# Mutating a nanobody against a DUF393 domain-containing protein

The target was a DUF393 domain-containing protein from Desertihabitans.

Target sequence: MTVPALLVYDGRCGFCTAWARWGEGRLGADEVAVRPSQSLDLAALGTTQQRADTEVLLITEDRRVRGGAEAIAGWLAYGPWWARLAAAVLRLPPVRPLARAGYRWVADHRYRLPAPRRR

Starting nanobody, numbered sequentially along the chain: QVQLQESGGGSVQAGGSLRLSCVASGSISSIYAMDWYRQAPGKQRELVAGISSSGNTNYGDFVKGRFTISRDNAKNTVYLQMDSLKPEDTAVYYCAALARDSRGRLGDYWGHGTQVTVSS

This is the structural model for those sequences.
């Protein structure tokens, strides 16, 4: 089916994969495709493997690429009411820098985070 | 509309081999990836292998060199060669493609799945 958005995650990261699988069924299952960056033609999608290795990406049908905390907020916006509320909170001006800092910390430590059962 | 058709599934004894095929057809303007996923009863779906249109491959950790993904760009076909099969590999195998249709709309397309059964 056609989808308005694509979520690109680091498929070599167990933590990233576990959360991507969790969200796939809950955050816009019919609206957001979820794929690992390693098996995508990223150049044709308007981004790079280097960027995909740095942060999670949300690519929309208008071909805009959002990364990190902005990608997470965009993904949550496709979800149920509680996820949409979380997205709105993450987009508040005083919260946005905190969300970006929090995301960067997680991204910098993602291979140290527990994900022993990424299935 | 875009359609995926899997073939090549079946039953095999442990240690045996199977080759799965998946053909993408329909109104396709571009393909960004073709992937194989599997889902055993009571388990979450997991990536087996994926290949991009430029030939970049990715394999699930459990594959450990036993499976090989390949593609035929002229036929929009992806193959999964599965060697040294174990009973743990028993699952329904799904072909998936991330592609744009003829109107340029991004789509996430899935096949119906083909059963692979590995007996001990």
């Amino acid at each position: 089916m056609t989808v308005p958005a694509l979520l690109v995650y680091d498929g070599r990261c167990g933590f990233c994969t576990a959360w991507a699988r969790w969200g796939e069924g809950r955050l816009g299952a019919d609206e957001v495709a979820v794929r690992p960056s390693q098996s995508l033609d990223l150049a044709a999608l308007g981004t790079t493997q280097q960027r995909a290795d740095t942060e999670v990406l949300l690519i929309t049908e208008d071909r805009r690429v959002r990364g990190g905390a902005e990608a997470i907020a965009g993904w949550l916006a496709y979800g149920p009411w509680w996820a949409r509320l979380a997205a709105a909170v993450l987009r508040l001006p005083p919260v946005r820098p905190l969300a970006r800092a929090g995301y960067r910390w997680v991204a910098d430590h993602r291979y140290r985070l527990p994900a022993p059962r990424r299935r | 509309q875009v359609q995926l058709q899997e073939s090549g599934g079946g039953s095999v004894q442990a240690g045996g081999s199977l080759r799965l095929s998946c053909v993408a057809s329909g109104s396709i303007s571009s393909i960004y990836a073709m992937d194989w996923y599997r889902q055993a009863p009571g388990k979450q779906r997991e990536l087996v292998a994926g290949i991009s249109s430029s030939g970049n491959t990715n394999y699930g950790d459990f594959v450990k060199g036993r499976f090989t993904i390949s593609r035929d760009n002229a036929k929009n076909t992806v193959y999964l060669q599965m060697d040294s099969l174990k009973p743990e590999d028993t699952a329904v195998y799904y072909c998936a493609a991330l592609a744009r249709d003829s109107r340029g709309r991004l789509g996430d397309y899935w096949g119906h799945g083909t059963q692979v059964t590995v007996s001990s």

Every structure and outcome here is a computational prediction, not a laboratory measurement.

1. The G104H variant showed essentially unchanged predicted binding relative to the starting design, which remained the reference. Neither glycine nor histidine made a steady target contact at this CDR3 position, so the added ring apparently had nothing to engage.

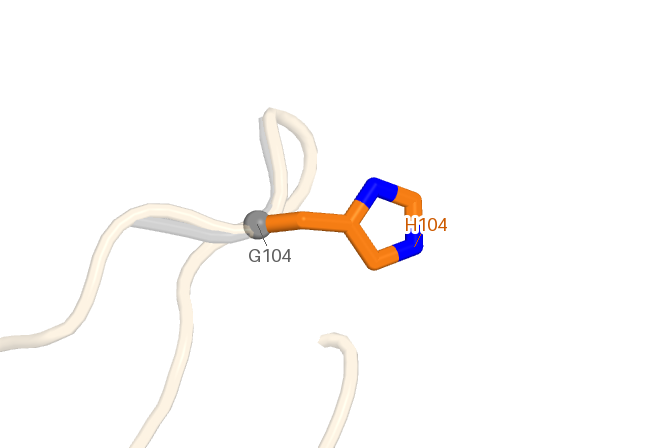
G104H is shown with the old side chain in gray and the new in orange; target residues, blue in the close-ups, are too distant to appear here. Dashes in these pictures mark polar contacts in a single prediction; some don't hold up in repeat predictions, and the text doesn't count them.

2. Predicted affinity following S54Y + D108R turned out far lower, with no reliable bound structure. In the reference, CDR2 residue S54 only grazed target D41. CDR3 residue D108 formed a salt bridge with target R35, packed against target A33 and hydrogen-bonded backbone to backbone with target M1. Arginine would replace attraction to R35 with repulsion, a plausible cause, although the two mutations were not separated.

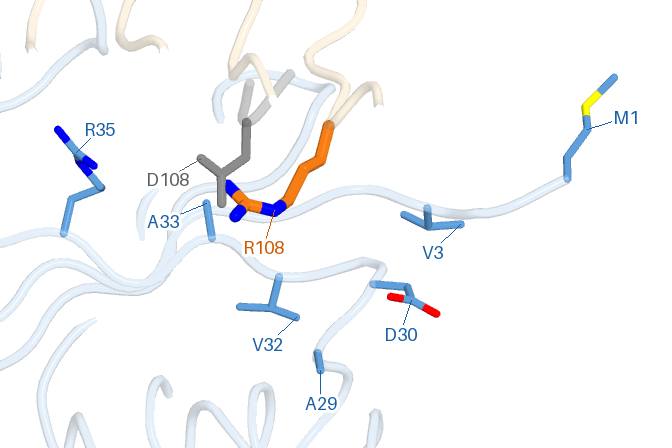
D108R is shown with target residues including M1, V3, A33 and R35.

3. D108I seemed to hurt predicted binding severely, and the nanobody could not be placed with confidence. Isoleucine is uncharged and cannot form the salt bridge with target R35. Its branching close to the backbone might also have disturbed the hydrogen bond to target M1.

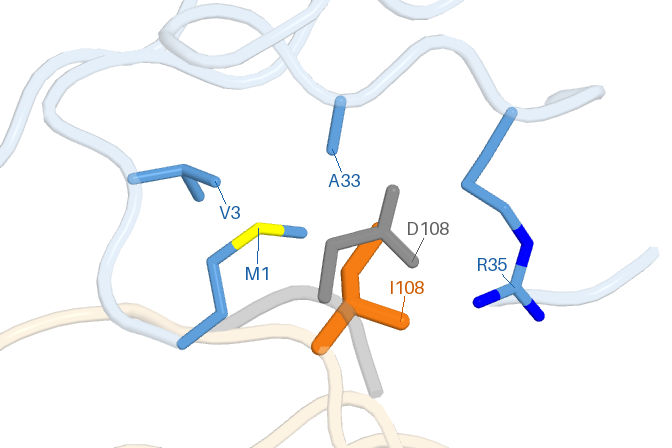
D108I is shown with target M1, V3, A33 and R35.

4. When L106N was examined, modelled binding was diminished and the pose became uncertain. In CDR3, L106 had packed against target V3 and shared a backbone hydrogen bond with it. Asparagine is similar in size but polar, so it probably suited this nonpolar neighbor less well.

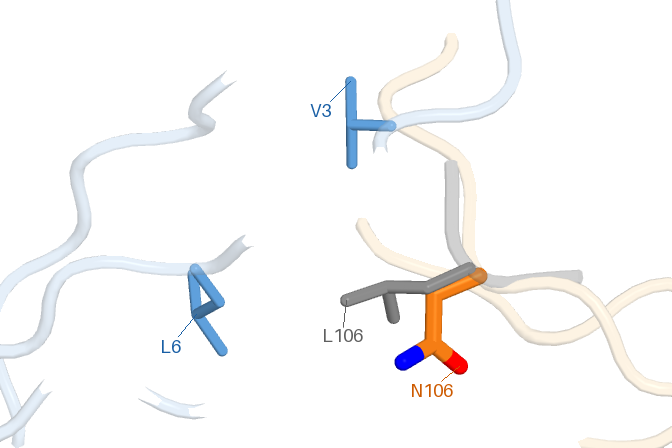
L106N is shown with target V3 and L6.

5. The R105Y variant showed about the same computed binding and was not kept. Both arginine and tyrosine at this CDR3 position packed against target T2, suggesting that the contact needed no positive charge.

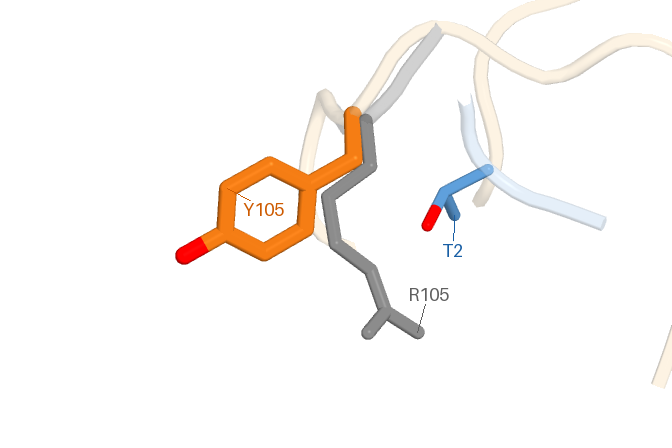
R105Y is shown with target T2.

6. The predicted effect of Y109V on binding was negative, and no dependable pose emerged. Y109, at the end of CDR3, had rested against target M1. An aromatic ring offers methionine a broad packing surface, which the shorter valine probably could not supply.

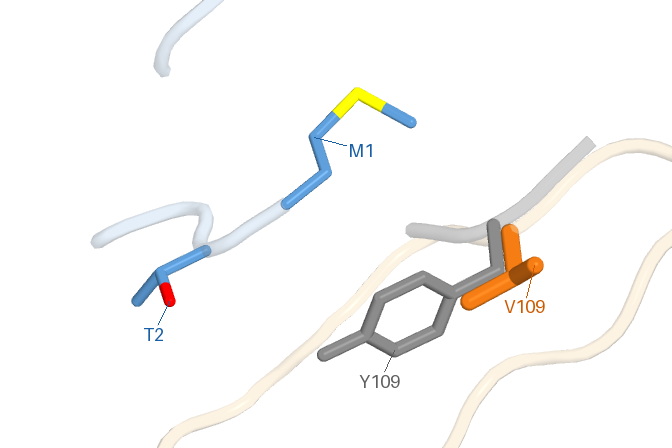
Y109V is shown with target M1 and T2.

7. The D108N + Y109F variant showed greatly reduced predicted binding, without a trustworthy pose. Both mutations were conservative: asparagine kept the shape of aspartate but not its charge, and phenylalanine kept the ring that had met target M1 but not its hydroxyl. Losing the salt bridge to target R35 was the likelier cause, though neither mutation was tested alone.

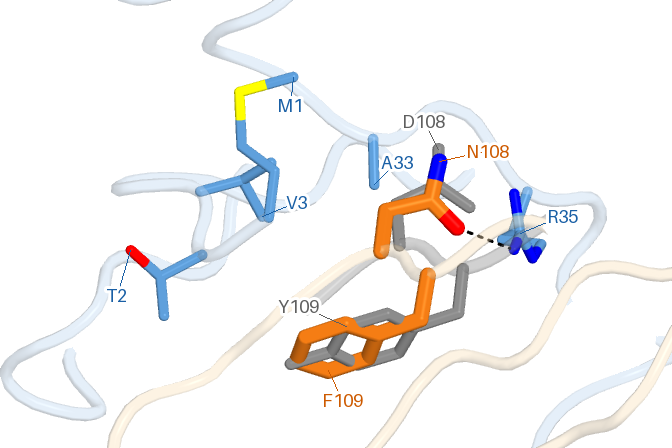
D108N + Y109F is shown with target M1, T2, V3, A33 and R35.

8. Computed affinity following D108L turned out much lower, and the binding mode was unresolved. Leucine branches at the same carbon as aspartate, so the earlier loss with isoleucine was unlikely to reflect branching alone. Neither side chain could pair with the charge of target R35.

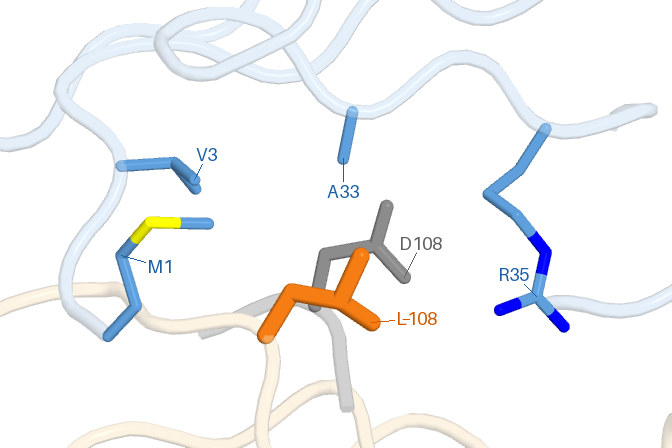
D108L is shown with target M1, V3, A33 and R35.

9. D108Q appeared to hurt modelled binding badly, again leaving no reliable complex. Glutamine can form hydrogen bonds, but it is neutral and longer than aspartate. Polarity alone therefore seemed insufficient opposite target R35.

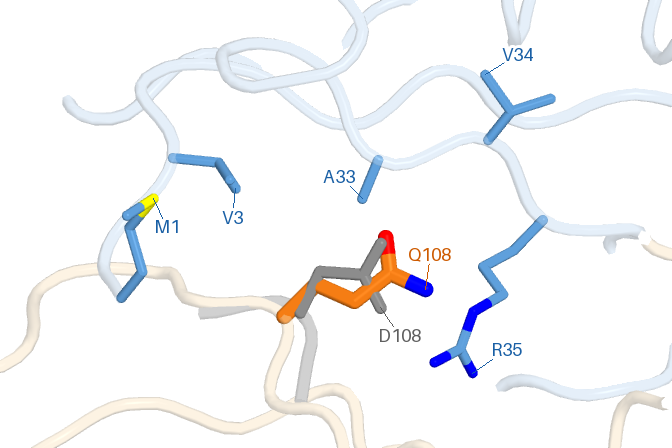
D108Q is shown with target M1, V3, A33, V34 and R35.

10. With N56Y, predicted binding was diminished. N56 in CDR2 had only brushed target Q38 and S39, yet the tyrosine variant could not be positioned confidently. Such light contacts did not explain the loss, though the larger ring may have lacked room.

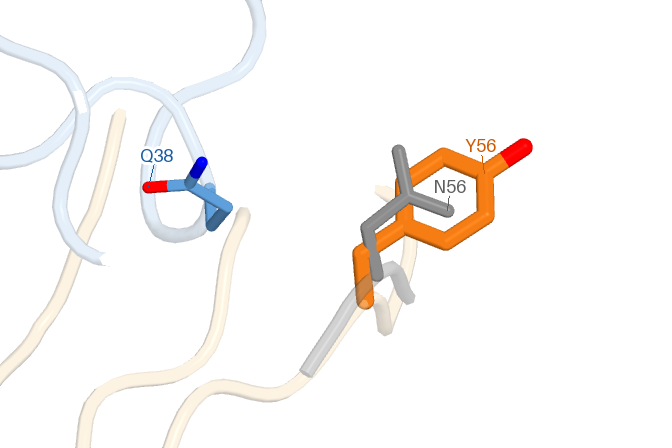
N56Y is shown with target Q38.

11. The N58Y + G104H variant showed better predicted binding and became the reference, carrying both mutations forward. In CDR2, N58 had packed only against target Q38. Y58 kept that contact, extended across target G11, P36 and S39, and hydrogen-bonded to the G11 backbone. Framework residue L47 also gained packing against target P36.

H104 still had no steady contact and had been neutral alone, so the gain probably came from Y58. Tyrosine seemed well suited here, combining a flat ring for packing with a hydroxyl able to reach the target's backbone.

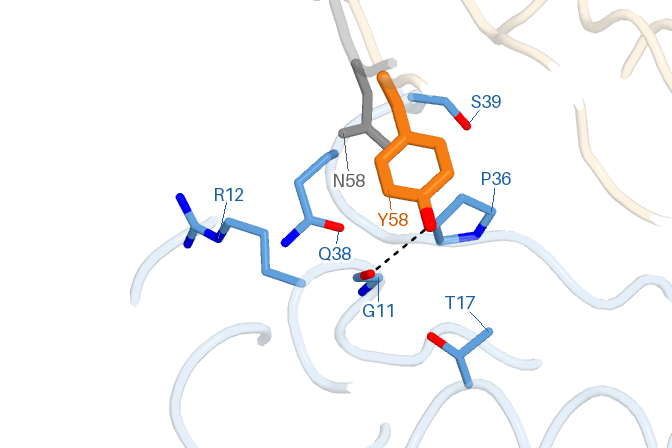
N58Y is shown with target residues including G11, P36, Q38 and S39.

12. The computed effect of Y32P + L106Y on binding was strongly negative. In CDR1, Y32 had made a backbone hydrogen bond with target D41 and packed against target A44 and L45. Proline, which has no backbone NH to donate, only skimmed target S39 and D41.

Y106 kept the backbone bond to target V3, and its packing shifted to target A5, L6 and L45. Nearby, binder H104 met target E61, and binder R105 gained a hydrogen bond to target T2 and packing against V3. The loss of CDR1 contacts may have outweighed these additions, but the two mutations could not be judged separately.

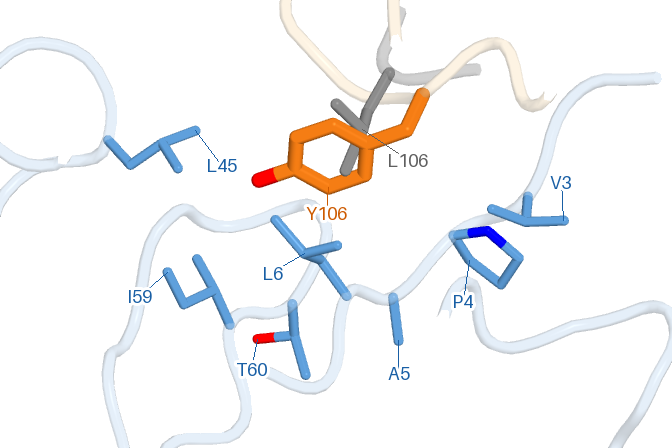
L106Y is shown with target residues including V3, A5, L6 and L45.

13. The S52T + D108L variant showed sharply reduced predicted binding, with no credible pose. In the reference, CDR2 residue S52 packed against target L40, while D108 contacted target M1, V3 and A33 and kept its salt bridge to R35. D108L alone had already caused a large loss on the earlier reference, so little could be learned about threonine.

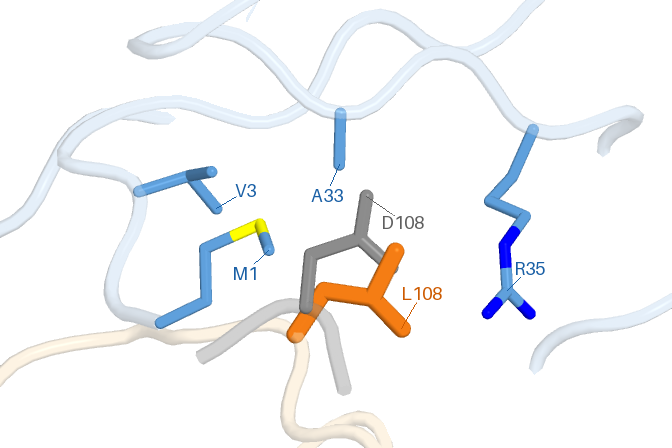
D108L is shown with target M1, V3, A33 and R35.

14. Modelled affinity following G50D turned out far lower, and the complex lost any well-defined arrangement. G50 in CDR2 had made only glancing contact with target S39. Aspartate may have crowded a tight space or buried a charge without a partner, but the contacts did not settle this.

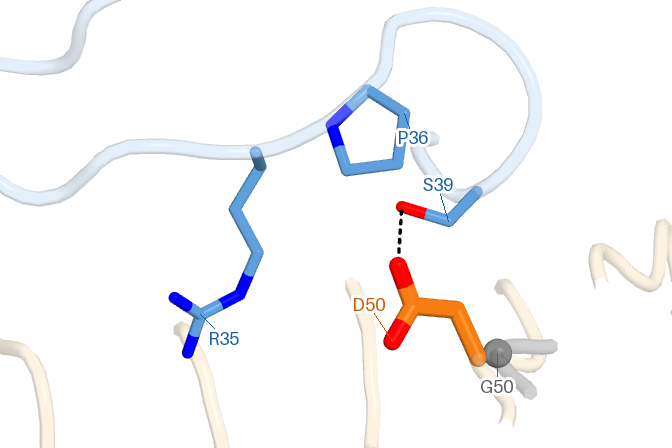
G50D is shown with target R35, P36 and S39.

15. Y109V, now made on the updated reference, seemed to hurt predicted binding again. This time a pose was available, and valine scarcely reached target M1, where tyrosine had packed. That supported the idea that this position needed a large side chain.

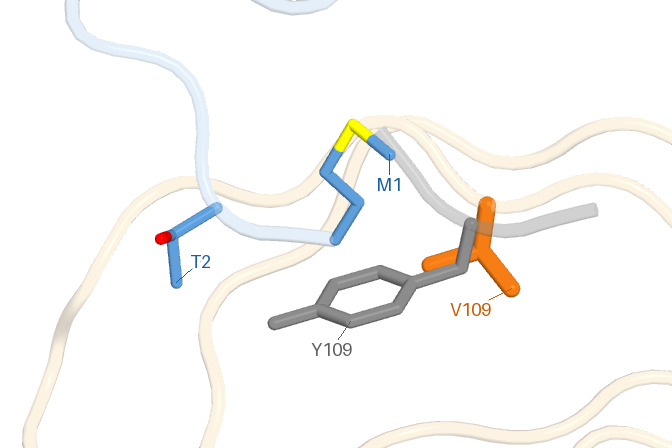
Y109V is shown with target M1 and T2.

16. When Y32N was examined, computed binding was enhanced, and the variant became the reference. Asparagine gave up the packing against target A44 but retained target L45 and added packing against target D41. The backbone-to-backbone bond with D41 gave way to a hydrogen bond from the asparagine side chain to the D41 backbone. A compact amide apparently fitted this spot better than a large ring.

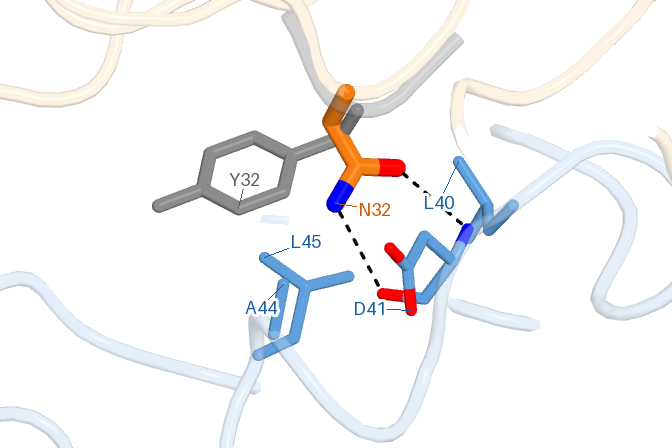
Y32N is shown with target L40, D41, A44 and L45.

17. The D35Y variant showed better predicted binding and was adopted as the reference. Binder D35, in CDR1, had formed a salt bridge with target R35. Tyrosine instead packed against that arginine and target S39, and hydrogen-bonded to S39. Framework residue Y37 also gained packing against the arginine.

Aromatic rings can lie favorably against arginine, and binder D108 still supplied a negative partner, which may explain why this salt bridge was dispensable. Two aspartates facing the same target residue had thus proved far from equivalent.

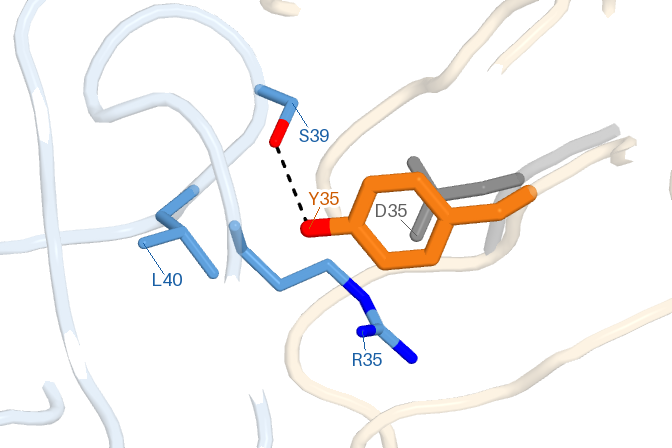
D35Y is shown with target R35, S39 and L40.

18. The predicted effect of L98F on binding was about neutral, so the reference stood. Phenylalanine preserved this CDR3 position's packing against target L6 and also reached target A33. Binder L106 gained packing and a backbone hydrogen bond with target E61, while binder Y37 lost a hydrogen bond to target R35. These gains and losses may have cancelled.

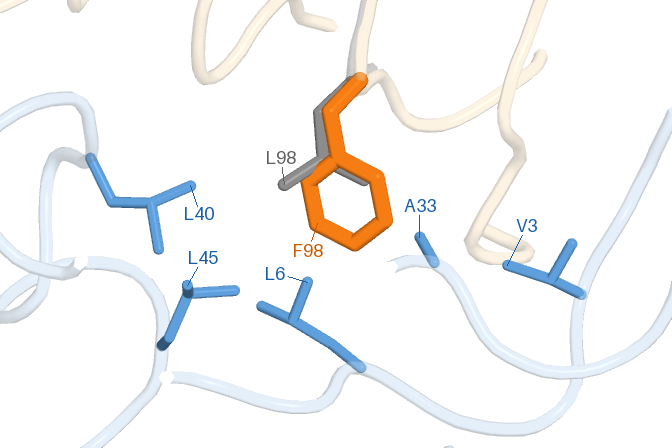
L98F is shown with target V3, L6, A33, L40 and L45.

19. The S52N variant showed essentially unchanged modelled binding and was not retained. Serine had packed against target L40 and D41, whereas asparagine packed against L40 and hydrogen-bonded to its backbone. Binder N56 lost its own bond to that backbone, suggesting an exchange of partners. New contacts from binder Y35 to the target S39 backbone and from binder L106 to target L45 brought no clear benefit.

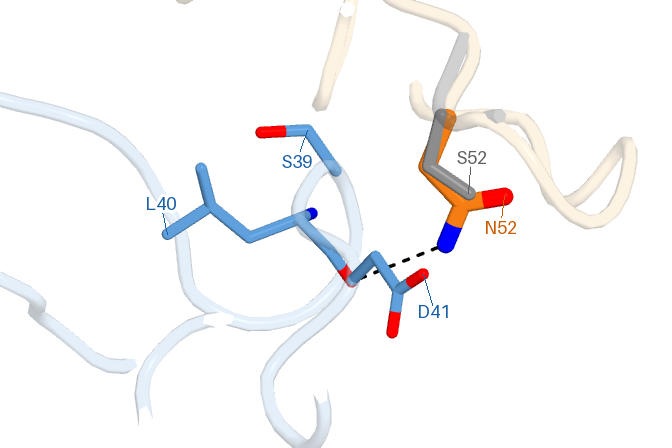
S52N is shown with target S39, L40 and D41.

The best design was variant 17, carrying Y32N + D35Y + N58Y + G104H. Its predicted binding was far better than that of the starting nanobody, and its interface was modelled with confidence.

Final sequence: QVQLQESGGGSVQAGGSLRLSCVASGSISSINAMYWYRQAPGKQRELVAGISSSGNTYYGDFVKGRFTISRDNAKNTVYLQMDSLKPEDTAVYYCAALARDSRHRLGDYWGHGTQVTVSS

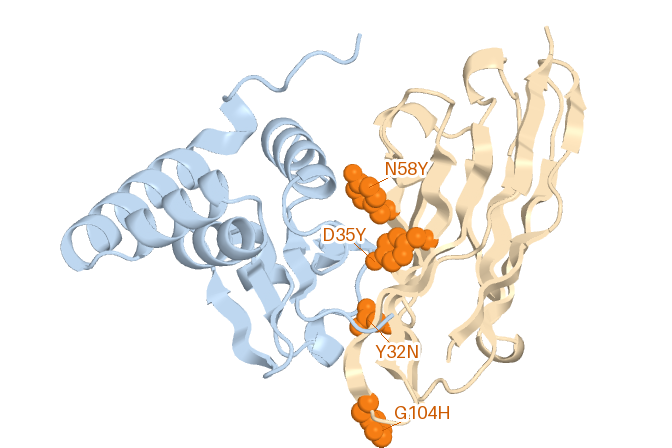
The final complex is shown with the target in pale blue, the binder in pale orange and the mutated side chains as orange spheres.

The predictions favored a CDR3 anchored along the target's N-terminus. Aspartate at binder position 108, paired with target R35, appeared most important, since every variant replacing it suffered a large loss. Leucine at 106 beside target V3 and tyrosine at 109 against target M1 were also preferred. Binder position 98 accepted either leucine or phenylalanine against target L6, and 104 and 105 tolerated the mutations tried.

In CDR1 and CDR2, the predictions favored side chains that both packed and hydrogen-bonded: asparagine at 32 against target D41 and L45, tyrosine at 35 against target R35 and S39, and tyrosine at 58 across target G11, P36, Q38 and S39. Serine or asparagine served at 52 beside target L40. Framework contacts, including binder Q44 and E46 with target R21 and binder D61 with target R118, completed the modelled interface but were not tested.

The predictions argued against a neutral or positive residue at binder position 108, asparagine at 106, valine at 109, aspartate at 50, tyrosine at 56, and the combination of proline at 32 with tyrosine at 106.